# Nanobody design against a Myxococcaceae DUF1036 domain-containing protein

Target sequence: MTTRKLMMAVGALAGLGFAMPAHAWVQFCNGTSATIWTAYSWRQTSCATGWAKRGWWSLTPGQCKIVYGPAITNRYSYYFAEGGGRTWSGPYYTCTPYAAFNLCDHQCFSPSRNLGYRQLDTGSYTNYTLTLRP

Starting nanobody, numbered sequentially along the chain: QVQLQESGGGVVGPGGSLRLACAFSGRSISSYIMAWFRQTPGEERDFVAAISSSGGVTSYGDFVEGRFTITRDNAKNTVNLQMNFLKPEDTADYYCAAKHATGVFGTYDYWGQGTQVTVSS

Backbone model:
Amino acid sequence: MTTRKLMMAVGALAGLGFAMPAHAWVQFCNGTSATIWTAYSWRQTSCATGWAKRGWWSLTPGQCKIVYGPAITNRYSYYFAEGGGRTWSGPYYTCTPYAAFNLCDHQCFSPSRNLGYRQLDTGSYTNYTLTLRP
Amino acid sequence: QVQLQESGGGVVGPGGSLRLACAFSGRSISSYIMAWFRQTPGEERDFVAAISSSGGVTSYGDFVEGRFTITRDNAKNTVNLQMNFLKPEDTADYYCAAKHATGVFGTYDYWGQGTQVTVSS
């Protein structure tokens, strides 16, 4: 169930008494004039190293996509994005395949790059939108 | 002060076995993810194995192909890598690394000095 659907469907007084857990999601939006590609990493205890990583979401100018749909269990997560001659990066490095991927962080499939991810602090929000701007 | 010290490296023939140990000091390993990496000169470090702080989840690099086993012993404050069916391409310096279970994404917090494994043909 998407947050968008939950927001639209909530309204019955009886529904408030049966509150489903608030869904948390992370959405990326492209605030630039070029197509960008994004990768996202989240806390995943089923991975021995504690982290999972997934990419690539392509976003055309103005487009938004949900990159994480499960309930947020950790305030911090990490992202990398590039496109239009720009990068959004930071000091948290991991092997990142060129091809689309959905992996535990220890995994490294060639061809790949060692890319620096930036920390995202979602605080206490149940939904979080990150708009990537020039 | 957290310190890691590897031991158990050496020279072995193809198909042989070695057991690496990593002694963790300064803190209990119980709150740490423990891992092994390897490196040959001029190359980046390769992931070998990791074990969760609880010991319930393990992960291995693809090249391991079931030949290595990582274990932890919280009472002895050690982690081990049992290496079986060794091949010449397993020749490398092997490093123990530690990362706090609640720590940030990315690099490991502590690294050992390494122990050399040489598989001679």

None of these binders has been made or assayed, and all structures and binding effects are computed.

## Round 1: F105Y+G106P

In the binder's CDR3, F105 lies against target S41, W51, Y78, Y92, T94, D105 and Y117, while G106 grazes target Y93. The double mutant underperforms the starting design in silico by a wide margin, and both mutations are dropped. It has no reliable binding pose. Either the added hydroxyl or the proline's backbone restriction could be responsible.

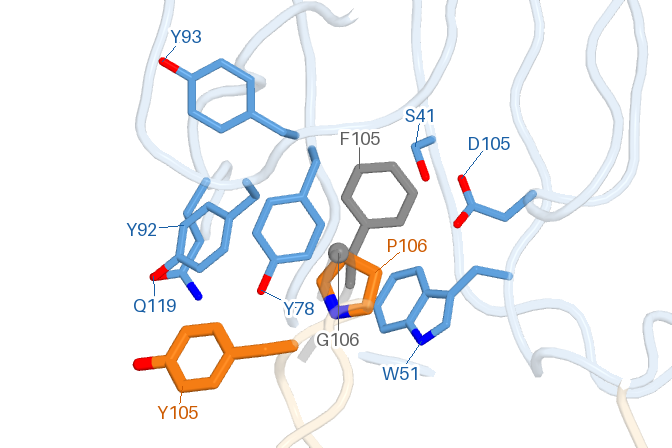
F105Y+G106P near target W51, Y78 and Y93, with old side chains gray, new ones orange and target residues blue. Throughout, dashed lines are the polar contacts of just the one model drawn; the text goes by what most predictions agree on, which may be fewer bonds.

## Round 2: V104P

Binder V104, also in CDR3, rests against target Y92. The mutation is expected to enhance affinity, making this the best design so far. P104 keeps the Y92 contact, and binder G103 gains a backbone hydrogen bond to target W51. Proline may hold the loop in a suitable shape while still offering the tyrosine a nonpolar surface.

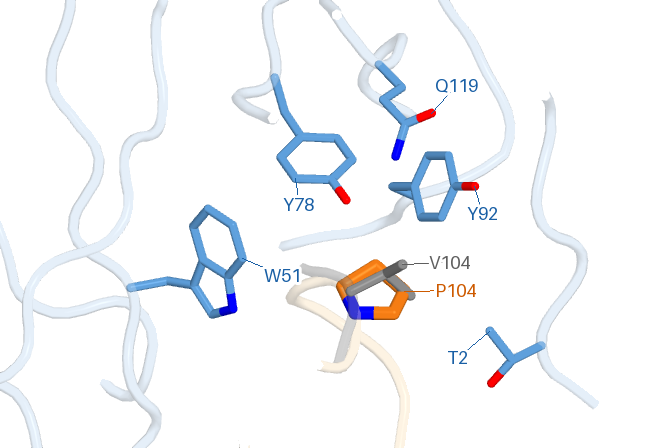
V104P with target W51, Y78 and Y92.

## Round 3: Y108S

The binder's CDR3 residue Y108 only brushes target T49. Serine brings a large predicted loss and is discarded. The complex cannot be modelled with confidence. Such a light contact does not explain the loss, though the ring may support the loop itself.

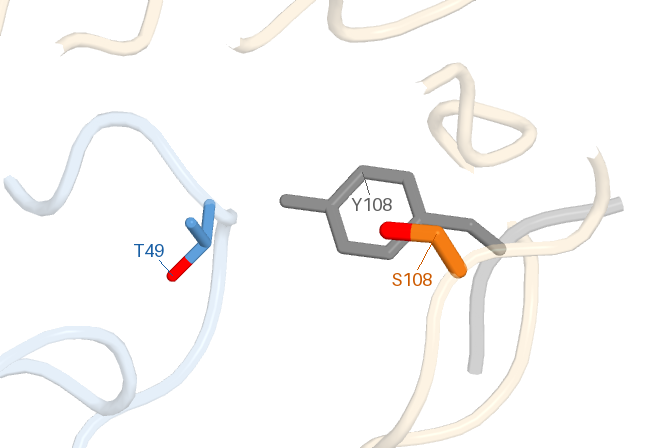
Y108S beside target T49.

## Round 4: Y108R

The same binder tyrosine, at the edge of target T49, becomes a long, positively charged residue. This variant falls far short of the best design so far in silico, so Y108 stays. Again there is no dependable pose. With both a small and a large polar replacement faring badly, the aromatic ring may be what matters.

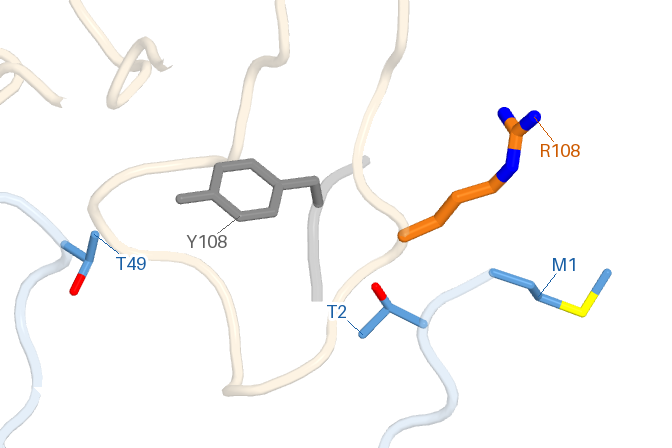
Y108R laid onto the earlier design's pose, near target T49.

## Round 5: F105W

Binder F105 now sits among target S41, W51, Y78, T94, D105 and Y117. Tryptophan is expected to reduce affinity sharply and is not kept. No convincing pose emerges, possibly because the fused rings are too large for this site.

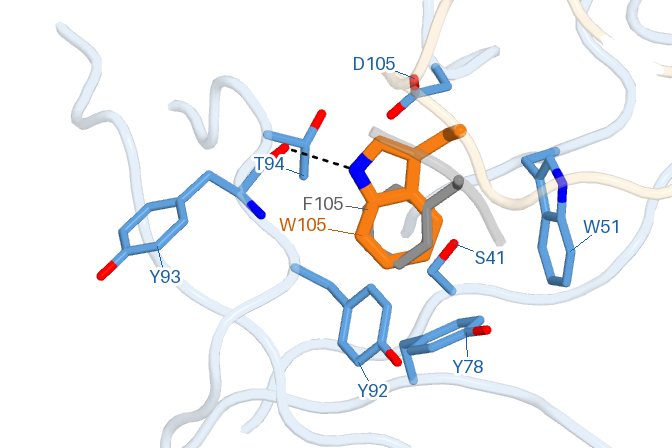
F105W among target S41, W51, Y78, T94 and D105.

## Round 6: G106W+T107Y

In CDR3, binder G106 lightly touches target Y93 and D105, and T107 has no consistent target contact. The pair gives a predicted loss and is dropped. W106 meets target Y78 and Y92, while Y107 makes no lasting contact. Binder K99 gains a hydrogen bond to the target's T49 backbone, but P104 loses Y92, which suggests that the tryptophan competes for that surface.

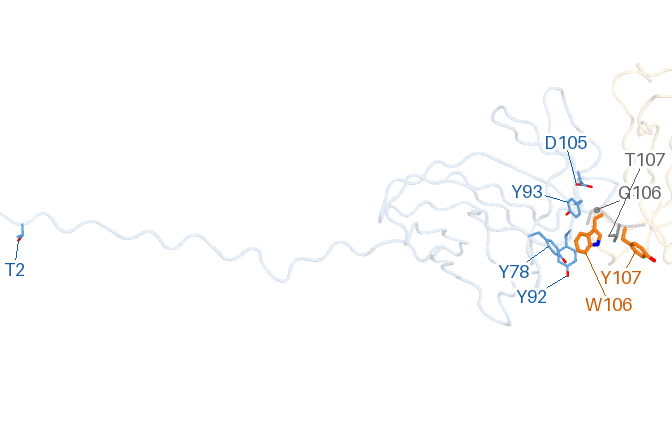
G106W+T107Y near target Y78, Y92, Y93 and D105.

## Round 7: A101E+G106L

Binder A101, in CDR3, hydrogen-bonds to target R43 through its backbone, and G106 skirts target Y93 and D105. Predicted affinity is essentially unchanged, and neither mutation is adopted. E101 keeps the backbone bond without forming a salt bridge. L106 lies against target Y93, T94 and D105, and binder K99 bonds to the target's T49 backbone. These additions may be offset as binder G103 loses target W51 and P104 loses target Y92.

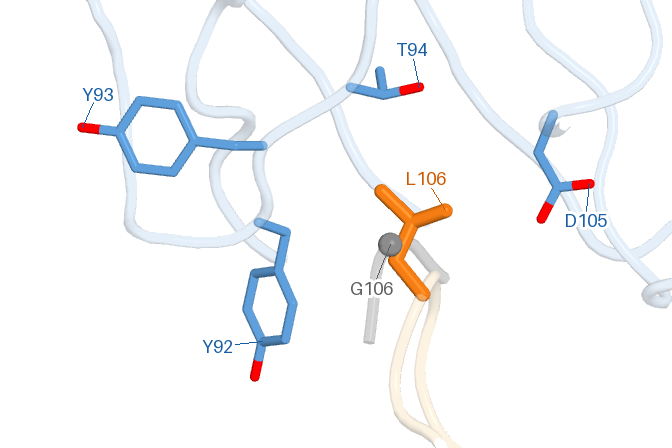
G106L with target Y92, Y93, T94 and D105.

## Round 8: S52F+F105I

Binder S52, in CDR2, just reaches target A48, while F105 occupies the site around target W51, Y78 and T94. The variant roughly matches the best design so far in silico and does not replace it. Its pose is different, with F52 against target C95, C108 and N114. I105 contacts target W51, Y78, Y92, T94 and Y117 and makes a backbone hydrogen bond to target D105. An aliphatic residue seems able to use this site, although the changed pose clouds the comparison.

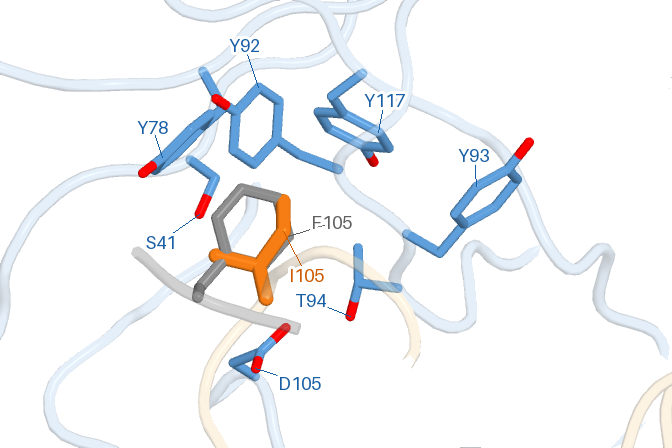
F105I with target Y78, Y92, T94, D105 and Y117.

## Round 9: K99Y+F105W

The binder's CDR3 residue K99 has marginal contact with target T49 and W51, and F105 nestles by target W51, Y78 and T94. A steep predicted loss rules the pair out. The model yields no trustworthy pose. F105W had this effect alone, so little can be concluded about K99Y beyond its offering no rescue.

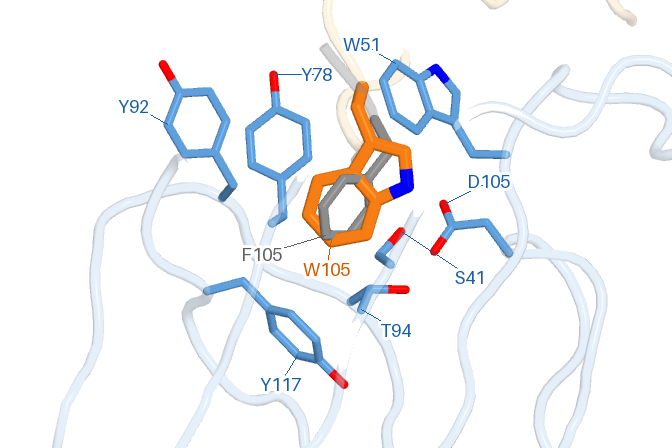
F105W with target W51, Y78, T94 and Y117.

## Round 10: I33W

In CDR1, binder I33 leans on target T49. The mutant underperforms badly in silico, and I33 is retained. Its placement on the target is uncertain. Tryptophan may leave too little room for the target loop that carries T49.

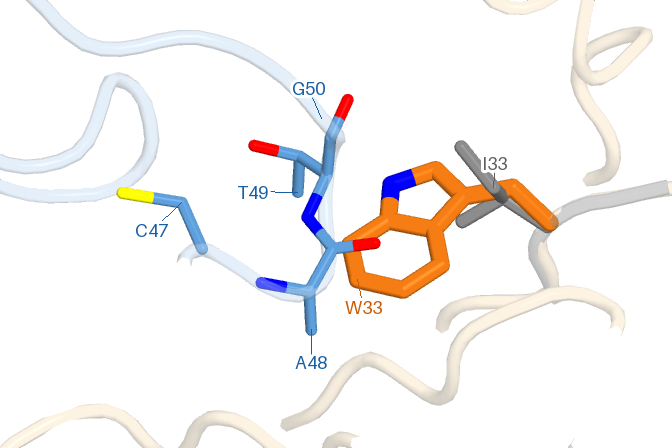
I33W laid onto the earlier design's pose, beside target C47, A48, T49 and G50.

## Round 11: A50V+F105V

Binder A50, in CDR2, grazes target A48 and T49, and F105 contacts target S41, W51, Y78, T94, D105 and Y117. The combination outperforms the V104P design in silico and becomes the best design so far.

V50 fits against target A48 and H106, and V105 keeps the phenylalanine's partners except Y117. Elsewhere, binder S52 settles against target A48, S59 hydrogen-bonds to target H106, and the G106 backbone bonds to target D105. A smaller residue at 105 may let CDR3 sit closer while V50 fills space, but their contributions cannot be separated.

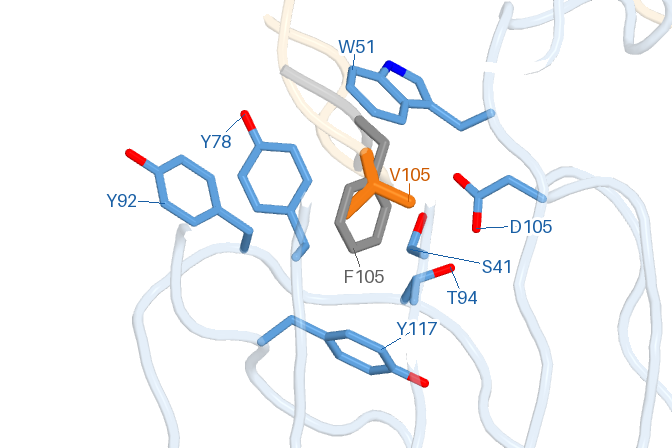
F105V among target S41, W51, Y78, T94 and D105.

## Round 12: A101D+V105Y

Binder A101 makes its backbone bond to target R43, and V105 touches target S41, W51, Y78, T94 and D105. Together the mutations are expected to reduce affinity greatly, and both are rejected.

Y105 keeps those contacts, reaches target Y117 and hydrogen-bonds to target T94 and D105. However, D101 is left only brushing R43, and the backbone bonds from binder G103 to target W51 and from binder G106 to target D105 disappear. The new side-chain contacts apparently cannot make up for the lost backbone bonds.

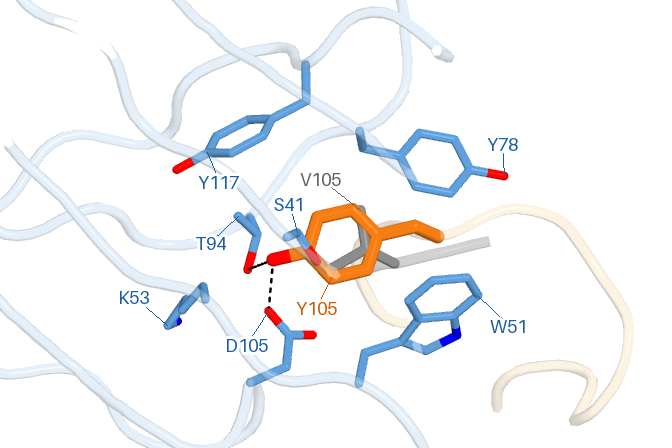
V105Y with target W51, Y78, T94, D105 and Y117.

## Round 13: V50A+A101P

Binder V50, which contacts target A48 and H106, reverts to alanine, while A101, backbone-bonded to target R43, becomes proline. The result is a predicted gain, and this is now the best design so far.

P101 preserves the R43 bond, and A50 only skims target A48 and T49. Binder F47 gains contact with target T49, and S59 trades its hydrogen bond to target H106 for one to the A48 backbone. Binder S52 loses its contact with target A48, as does V105 with target S41. Another proline may steady CDR3, though the reversion could also contribute.

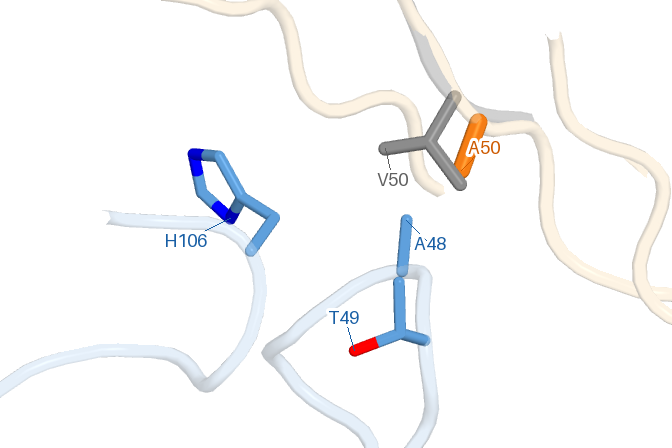
V50A beside target A48, T49 and H106.

## Round 14: I33E+G103Y

Binder I33 rests on target T49, and the G103 backbone hydrogen-bonds to target W51. Predicted affinity drops heavily, so neither mutation is carried forward. No pose can be assigned with confidence. Glutamate puts a charge into a nonpolar contact, and tyrosine may disturb a turn that needs glycine; either could account for the loss.

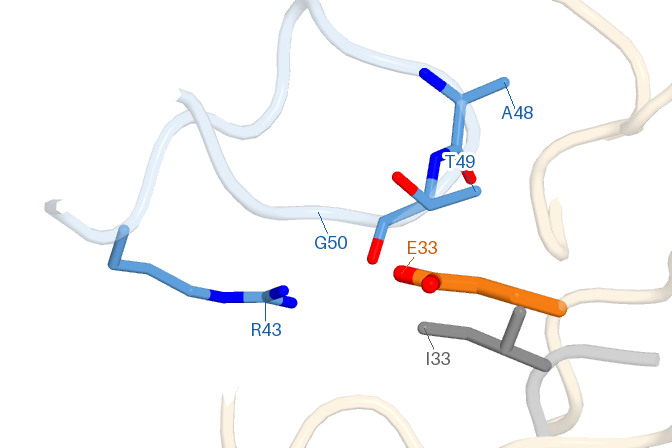
I33E near target R43, A48, T49 and G50.

## Round 15: P101Y+G106S

Binder P101 holds the backbone bond to target R43, and G106 lies at the fringe of target Y93 and D105. This pair underperforms in silico and is set aside. Y101 keeps the R43 bond. S106 contacts target T94 and hydrogen-bonds to both T94 and D105, the latter also through its backbone, while binder V105 loses T94. Giving up the proline's rigidity or shifting V105 may cost more than these bonds return.

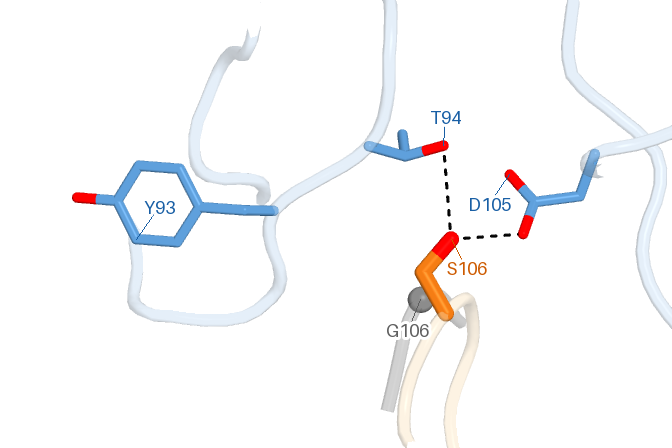
G106S with target Y93, T94 and D105.

## Round 16: V105W

Binder V105 is seated against target W51, Y78, T94 and D105. The mutation causes a large predicted loss, and valine stays. As in the earlier rounds with tryptophan here, no reliable pose is found, which supports a size limit at this site.

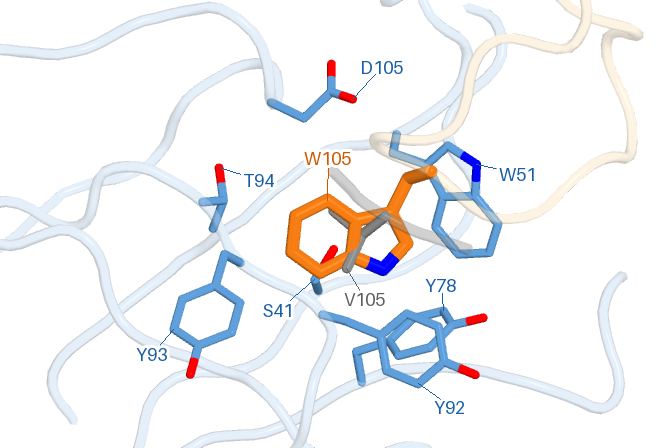
V105W among target W51, Y78, T94 and D105.

## Final design: A101P+V104P+F105V

The best design overall comes from round 13. It far outperforms the starting nanobody in silico, and its interface is predicted with confidence.

Final sequence: QVQLQESGGGVVGPGGSLRLACAFSGRSISSYIMAWFRQTPGEERDFVAAISSSGGVTSYGDFVEGRFTITRDNAKNTVNLQMNFLKPEDTADYYCAAKHPTGPVGTYDYWGQGTQVTVSS

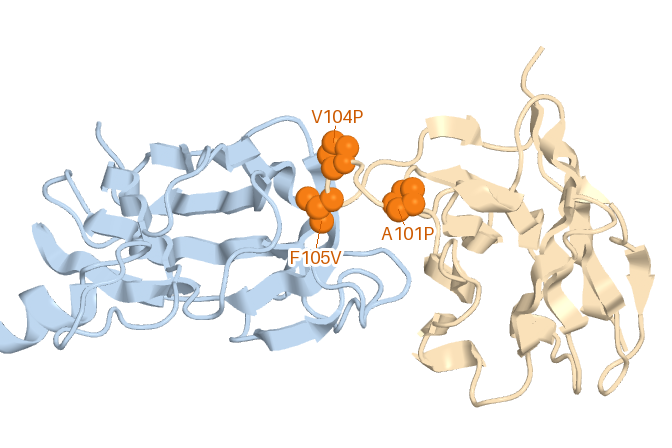
The final complex, with the target pale blue, the binder pale orange and side chains that differ from the start as orange spheres.

## What the target wants

The predictions favor a compact CDR3 that hydrogen-bonds through its backbone, from binder 101 to target R43 and from G103 to target W51. Proline suits binder 104, against target Y78 and Y92, and is accommodated at 101. At binder 105, a modest nonpolar side chain such as valine fits against target W51, Y78, T94 and D105, although valine was never introduced alone.

The target's loops call for I33 and F47 of the binder against T49, V57 against A48, and F47 and S59 against H106. Polar groups complete this patch: binder K99 and S59 bond to the target backbone at T49 and A48, and the Y60 backbone bonds to target H106.

The models argue against tryptophan at binder 33 or 105, and against serine or arginine in place of Y108. Tyrosine at 105 and every replacement of G106 appear only in pairs, none with a predicted gain. Extra side-chain contacts are best avoided when they cost CDR3 its backbone bonds or its existing fit.